# Side-chain swaps in a minibinder against an Xre-like antitoxin protein

The surface in question lies toward the C-terminal end of the target sequence, a mostly helical stretch where leucines and tyrosines sit among lysines and acidic residues. It belongs to an antitoxin Xre-like helix-turn-helix domain-containing protein from an unclassified Clostridium.

Target sequence: MKNDPVKQGRVFGEYEKLCGVRQGSAGKISLERQNVAPTQEQMAKGLGVDVRTLQRLKQLQTLSPDLQELISDGTVKYTTALSVWSKLSQEEQSKLIEDLGRDKIKSLTQKATEEYIQLYTNI

Starting minibinder, 87 residues: MSKKEKSKEKKEVNLKAVFFDKDKPVKAVKKKIEVGDEEDFKKALKKIVKEYGVKDATVGFSPFRSSKNDKIFFKPMNVDVKELLKQ

Here is the predicted structure of the unmutated complex.
Amino acid sequence: MKNDPVKQGRVFGEYEKLCGVRQGSAGKISLERQNVAPTQEQMAKGLGVDVRTLQRLKQLQTLSPDLQELISDGTVKYTTALSVWSKLSQEEQSKLIEDLGRDKIKSLTQKATEEYIQLYTNI
Amino acid sequence: MSKKEKSKEKKEVNLKAVFFDKDKPVKAVKKKIEVGDEEDFKKALKKIVKEYGVKDATVGFSPFRSSKNDKIFFKPMNVDVKELLKQ
Repeated sequence: MKNDPVKQGRVFGEYEKLCGVRQGSAGKISLERQNVAPTQEQMAKGLGVDVRTLQRLKQLQTLSPDLQELISDGTVKYTTALSVWSKLSQEEQSKLIEDLGRDKIKSLTQKATEEYIQLYTNI
Repeated sequence: MSKKEKSKEKKEVNLKAVFFDKDKPVKAVKKKIEVGDEEDFKKALKKIVKEYGVKDATVGFSPFRSSKNDKIFFKPMNVDVKELLKQ
């Protein structure tokens, strides 16, 4: 869908790559600056998002492909993935997805997912 | 499809179980069990479920190690407590 955080993070990464070649400035979609690469904060402001949100969307690219698929199809909110699932390695992320199963993951709230992972890792 | 009976040797593994009250995880347990086949695994789960008295369970477990590369294979299982306790 058009609101796919994984795709948004990929697009932001490509946009940064292009802007790094051309120098951007704050306050616009094209982050232009006088011979200085734009900061992430300037780029985020130009796109109307918080800089932390931009960083988090880009971070999704480092997650297990299995988890990225769940984010893309709406099973897992990307904020839950970054705050809780990202503390696990990609291998652990994929194993946990197998342990819970897609249906259980879909039915859990963010809070319940956090509690599950805390319980699972503390024993 | 028949399997070789040599896989009946029991191995000690750590069984991790997380219990849910509806969709809220409420308790986790870790127990050492000896498992040679799926029946041993189900028996151990029945004991744990009865001991803790919860209605829903999702079960993860630590696979036993392969000598080849320290990778361990047991298939993770989601277990419906109601179905498990019927027997």

All structures and binding effects here are computed, not measured. Each mutant is built on and compared with the reference, meaning the best design so far. Swaps are always in the binder.

## Proline in place of Lys16, arginine in place of Lys71

The binder with these swaps is a weaker predicted hit than the starting design. Neither design docks reliably, so contacts cannot explain the difference. Both positions lie in strands, the first and fourth, and proline generally suits strands poorly because it lacks a backbone NH.

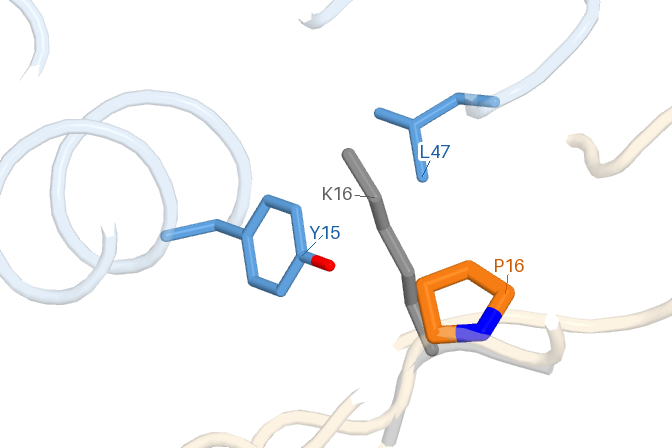
Proline in place of Lys16 near target Tyr15 and Leu47, with the old binder laid onto the new pose (old side chain gray, new orange, target residues blue). The close-ups each come from a single predicted structure, whose polar contacts are dashed; the discussion ignores those that don't recur across predictions.

## Serine in place of Lys30, glutamate in place of Thr58

This pair is likely detrimental to binding, relative to the reference. It removes a positive charge from strand 2 and adds a negative one to strand 3. The binder's placement remains uncertain, leaving the cause open.

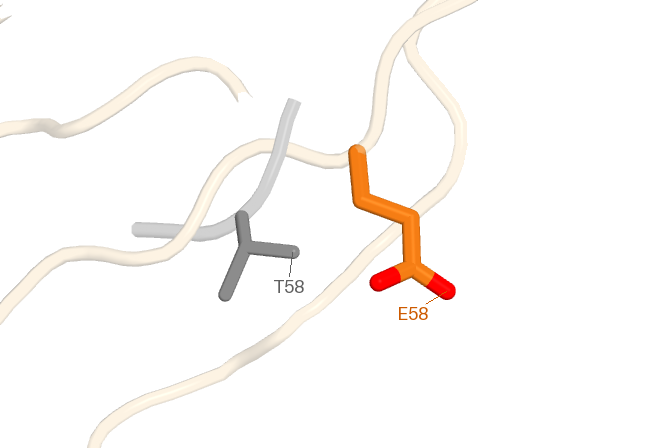
Glutamate in place of Thr58, with the old binder laid onto the new pose.

## Tyrosine in place of Thr58

Predicted affinity for the Tyr58 mutant goes down. A large aromatic side chain on strand 3 does not settle the binder onto the target, and there are no dependable contacts to interpret. The starting design remains the reference.

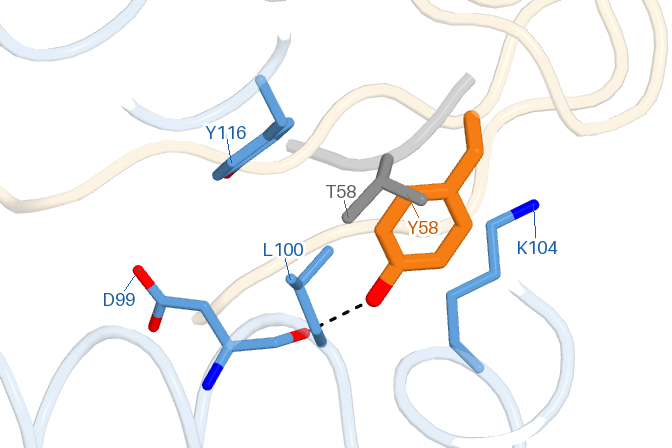
Tyrosine in place of Thr58, with target Asp99, Leu100, Lys104 and Tyr116.

## Histidine in place of Leu15, glycine in place of Pro76

On evaluation, this mutant is predicted to bind more strongly than the reference, and it has a well-defined pose. His15, on strand 1, makes no consistent target contact, while loop residue Gly76 only grazes target Glu98 and Asp99.

Trading rigid proline for flexible glycine may let the loop adapt to the surface, but neither swap is tested alone. Both carry forward.

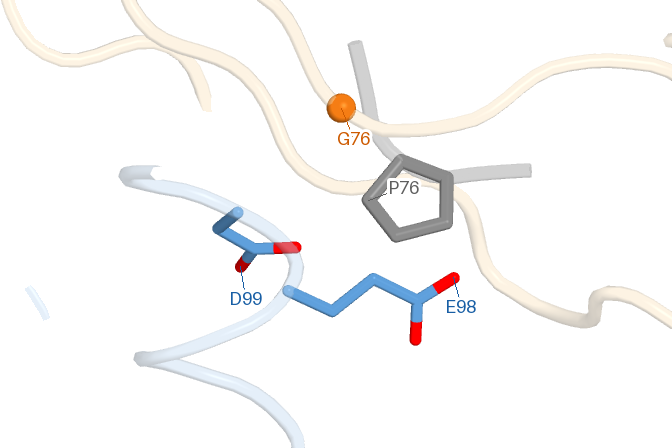
Glycine in place of Pro76, with target Glu98 and Asp99.

## Asparagine in place of Pro63

As for the Asn63 mutant, it is modelled to bind more loosely. Pro63, on strand 3, only brushes target Lys95 and Asp99, yet the pose becomes uncertain without it. Its ring may matter mainly for the backbone shape it imposes.

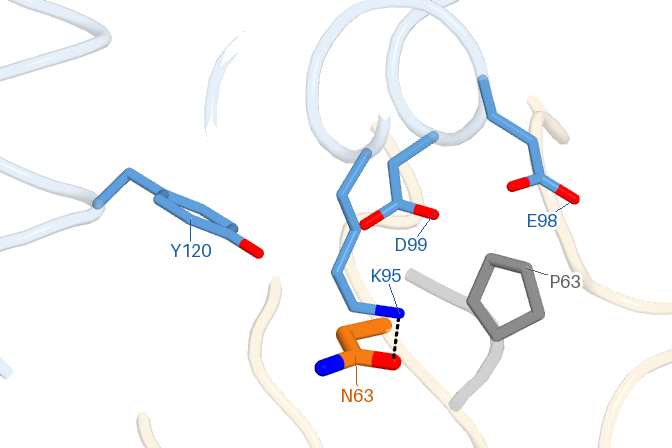
Asparagine in place of Pro63, with target Lys95, Glu98, Asp99 and Tyr120.

## Asparagine in place of Asp23, methionine in place of Glu34

With these swaps, the predicted association seems to hold. Loop residue Asp23 forms a salt bridge with target Lys104, hydrogen-bonds to Ser107 and rests against Leu108. Asn23 hydrogen-bonds to both Lys104 and Ser107 and keeps the Leu108 contact, suggesting that a neutral polar group can stand in for the charge.

Position 34, on strand 2, has no lasting target contact either way, and binder Val18 gains contact with target Tyr120. Neither swap is kept.

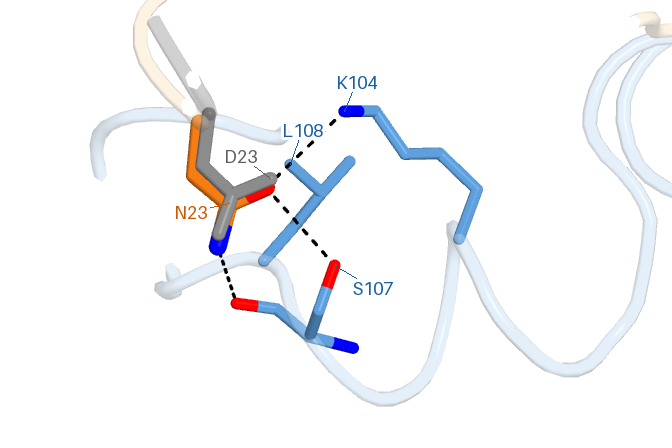
Asparagine in place of Asp23, with target Lys104, Ser107 and Leu108.

## Tyrosine in place of both Lys22 and Phe61

The binder with two new tyrosines is a far weaker predicted hit. In the reference, the loop backbone at Lys22 hydrogen-bonds to target Lys104, and Phe61 on strand 3 skims target Asp99. The mutant has no reliable placement. Either the added ring or the added hydroxyl could be hard to accommodate, and this pair cannot tell them apart.

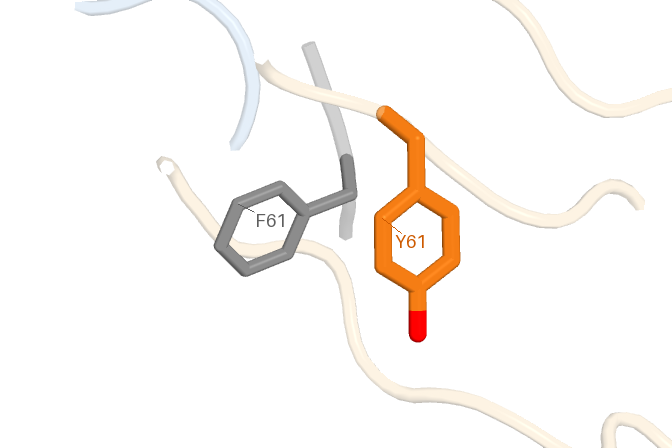
Tyrosine in place of Phe61, with no target residue close enough to draw.

## Leucine in place of Pro25

Leu25 is predicted to be highly detrimental to binding. Pro25, on strand 2, nestles against target Ala112, Glu115 and Tyr116, and with leucine the binder no longer docks convincingly. Since leucine is also nonpolar, the site probably depends on proline's compact shape or its backbone restraint.

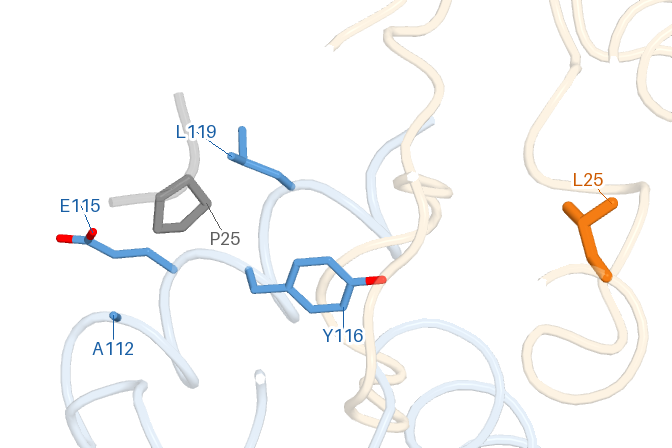
Leucine in place of Pro25, laid onto the earlier pose, with target Ala112, Glu115, Tyr116 and Leu119.

## Methionine in place of Lys16, serine in place of Val18

Predicted affinity for this mutant drops sharply, and its pose is unresolved. Both positions are on strand 1. Lys16 lies against target Tyr120 and Ile123 and hydrogen-bonds to the Tyr120 backbone, while Val18 sits on target Tyr116. Methionine lacks lysine's amino group and serine offers less nonpolar surface than valine, so either loss could contribute.

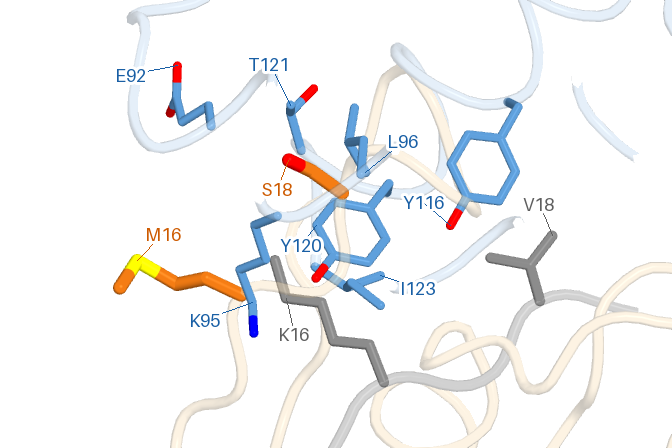
Methionine in place of Lys16 and serine in place of Val18, laid onto the earlier pose, with target Tyr116, Tyr120 and Ile123.

## Tryptophan in place of Lys16, leucine in place of Val18

This mutant is computed to bind far more weakly than the reference. The same contacts with target Tyr116, Tyr120 and Ile123 give way to an uncertain pose, this time with bulkier side chains. Both pairs at these positions remove lysine's amino group and valine's strand-favoring β-branch, and either could be the common cause.

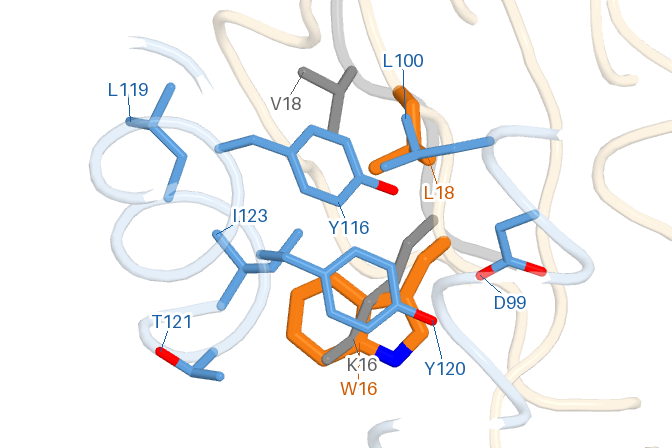
Tryptophan in place of Lys16 and leucine in place of Val18, laid onto the earlier pose, with target Tyr116, Tyr120 and Ile123.

## Histidine in place of Ser62

As for the His62 mutant, it is predicted to bind far more tightly. Ser62, on strand 3, touches and hydrogen-bonds to target Asp99 and Tyr120. His62 still touches both, extends to target Leu96, Leu100 and Tyr116, and hydrogen-bonds to Asp99 and Tyr116. Binder Asn78 also gains contact with target Leu100.

The imidazole ring seems to suit this mixed patch, offering a flat face to the nonpolar groups and nitrogens to the polar ones. This mutant becomes the reference.

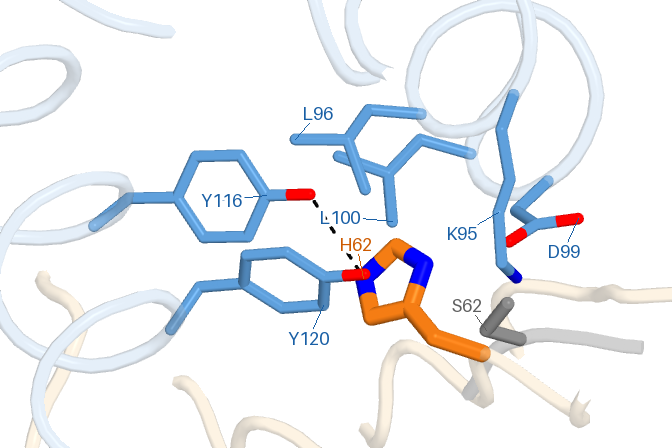
Histidine in place of Ser62, with target Leu96, Asp99, Leu100, Tyr116 and Tyr120.

## Glutamine in place of Asn78

With Gln78, the modelled association deteriorates severely. Asn78, on strand 5, fits against target Leu100 and Lys104, whereas the mutant cannot be placed with confidence. Glutamine carries the same amide one carbon farther out, which suggests little tolerance for extra length.

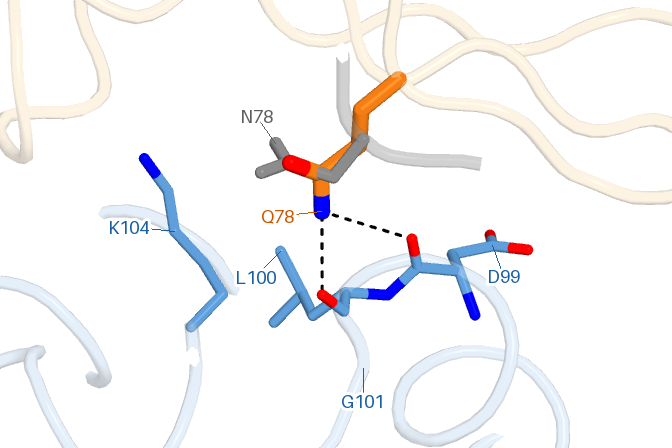
Glutamine in place of Asn78, with target Asp99, Leu100, Gly101 and Lys104.

## Aspartate in place of Phe20, alanine in place of Arg65

The binder with this pair is a far weaker predicted hit, with no settled pose. Phe20, on strand 1, lies against target Lys104, Leu108 and Tyr116. Arg65, on strand 3, forms salt bridges with target Glu98 and Asp99. Putting a charge into a largely nonpolar contact and removing the salt bridges are both plausible costs, with their shares unknown.

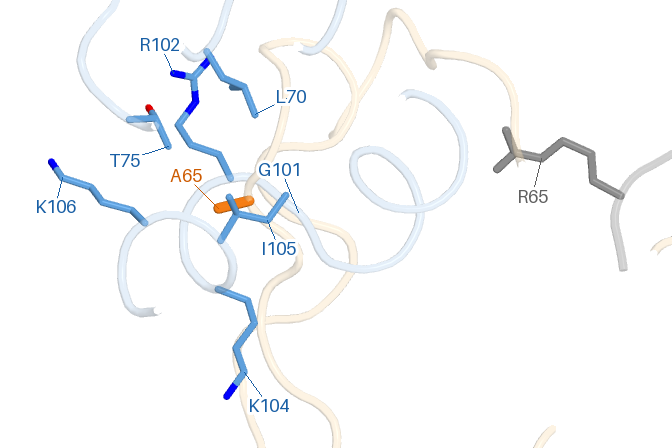
Alanine in place of Arg65, laid onto the earlier pose, with target residues including Gly101, Arg102, Lys104 and Ile105.

## Valine in place of Gly60, leucine in place of Phe74

These swaps are likely beneficial for binding, relative to the reference. Gly60, on strand 3, hardly reaches target Leu100, whereas Val60 presses against both Asp99 and Leu100. Loop residue Phe74 has no stable target contact, but the Leu74 backbone hydrogen-bonds to target Lys95.

Elsewhere, binder Phe20, Asp23 and Phe73 gain contacts with target Leu100, Leu108 and Glu91, respectively. Binder His62 loses its packing against Leu100 and Tyr116, and binder Pro63 its backbone bond to Lys95. Valine may fill a gap while leucine lets the loop shift, but the gain belongs to the pair. Both carry forward.

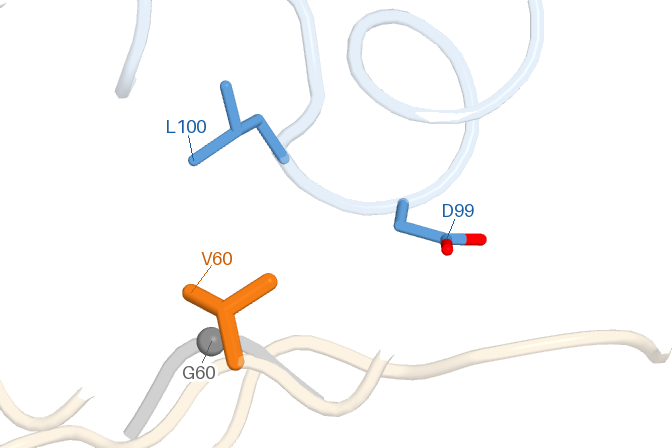
Valine in place of Gly60, with target Asp99 and Leu100.

## Glutamate in place of Lys4, phenylalanine in place of Thr58

Predicted affinity for this mutant goes down. Position 4, in helix 1, makes no steady contact before or after. Phe58 leans on target Lys104, which Thr58 only grazes, but binder Asn78 loses its hydrogen bond to the target Leu100 backbone.

Glutamate, tyrosine and phenylalanine at position 58 all appear in poorer mutants, so small, β-branched threonine may suit this strand better. Only tyrosine is tested alone.

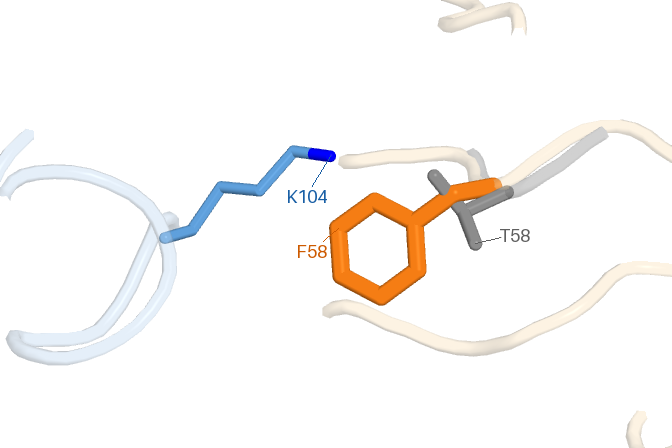
Phenylalanine in place of Thr58, with target Lys104.

## Isoleucine in place of Val18, glycine in place of Lys22

On evaluation, this mutant is expected to bind about as strongly as the reference. Ile18 keeps valine's contact with target Tyr116 and adds Tyr120, while binder Phe20 loses target Leu108. Unlike serine and leucine, isoleucine preserves β-branching, which may explain why it is tolerated. Gly22 retains the backbone hydrogen bond to target Lys104, which needs no side chain. The reference is unchanged.

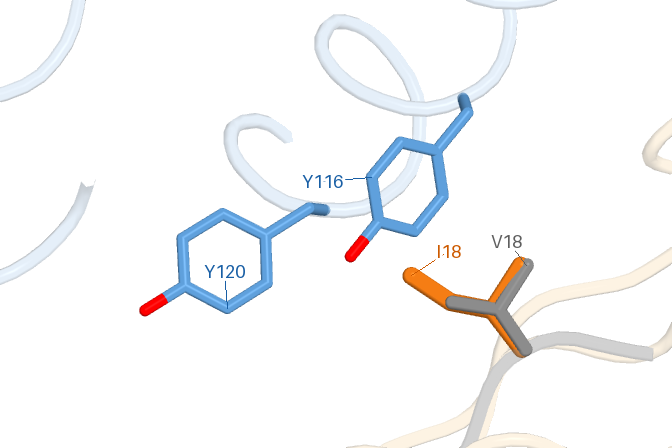
Isoleucine in place of Val18, with target Tyr116 and Tyr120.

## Valine in place of Phe73, serine in place of Gly76

As for this mutant, it is predicted to bind more loosely. Phe73, on strand 4, spans target Glu91, Glu92 and Lys95, and the shorter valine holds none of them. Ser76 touches target Asp99 but lacks glycine's backbone hydrogen bond to it.

Binder Phe20, Val60 and Leu74 lose their respective contacts with target Leu100, Asp99 and Lys95. New interactions from binder Lys30, His62 and Pro63 apparently do not compensate. Either swap could drive this rearrangement, and neither is kept.

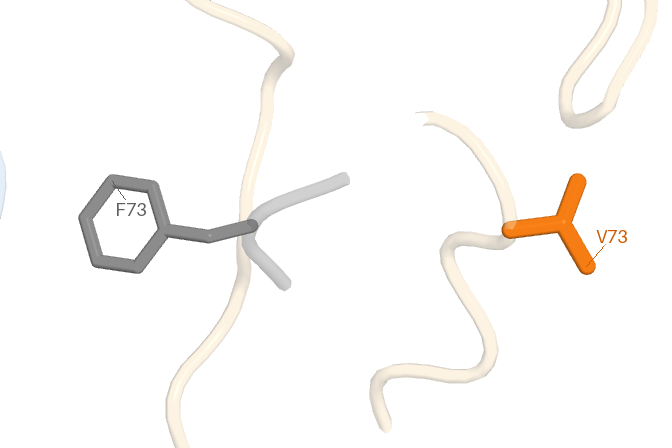
Valine in place of Phe73, with the old binder laid onto the new pose.

## The resulting design and what this target wants

The best design overall carries histidine in place of both Leu15 and Ser62, valine in place of Gly60, leucine in place of Phe74 and glycine in place of Pro76. It has a confidently modelled interface and is predicted to bind far better than the start.

Final sequence: MSKKEKSKEKKEVNHKAVFFDKDKPVKAVKKKIEVGDEEDFKKALKKIVKEYGVKDATVVFHPFRSSKNDKIFLKGMNVDVKELLKQ

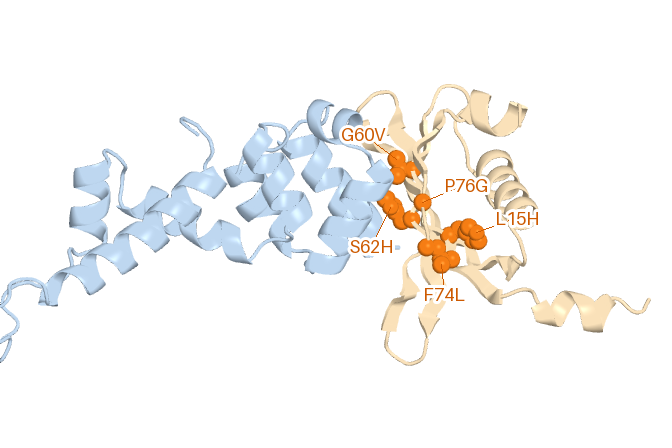
The whole final complex, with the target pale blue, the binder pale orange and side chains that differ from the start as orange spheres.

The predictions favor strands that cover the target's leucines and tyrosines while meeting nearby polar groups. The clearest single gain is histidine at binder position 62, which touches target Leu96 and Tyr120 and hydrogen-bonds to Asp99 and Tyr116. Nonpolar cover for target Leu100 and Tyr116 comes from aromatic Phe20, compact Pro25, Val60 and a β-branched residue at 18. Binder Phe73 reaches the target helix around Glu92, while binder Lys16, Ala28 and Lys30 gather around target Ile123.

The favored polar contacts include aspartate or asparagine at binder position 23, facing target Lys104 and Ser107, and hydrogen bonds from binder Lys16 and Asn78 to the target backbone. Binder positions 22, 74 and 76 bond through their own backbone, so loop shape probably matters most there.

The predictions argue against leucine at 25, tyrosine at 58, asparagine at 63 and glutamine at 78. Less directly, through paired swaps, they also discourage giving up Lys16, Phe20, Arg65, Phe73 or Gly76.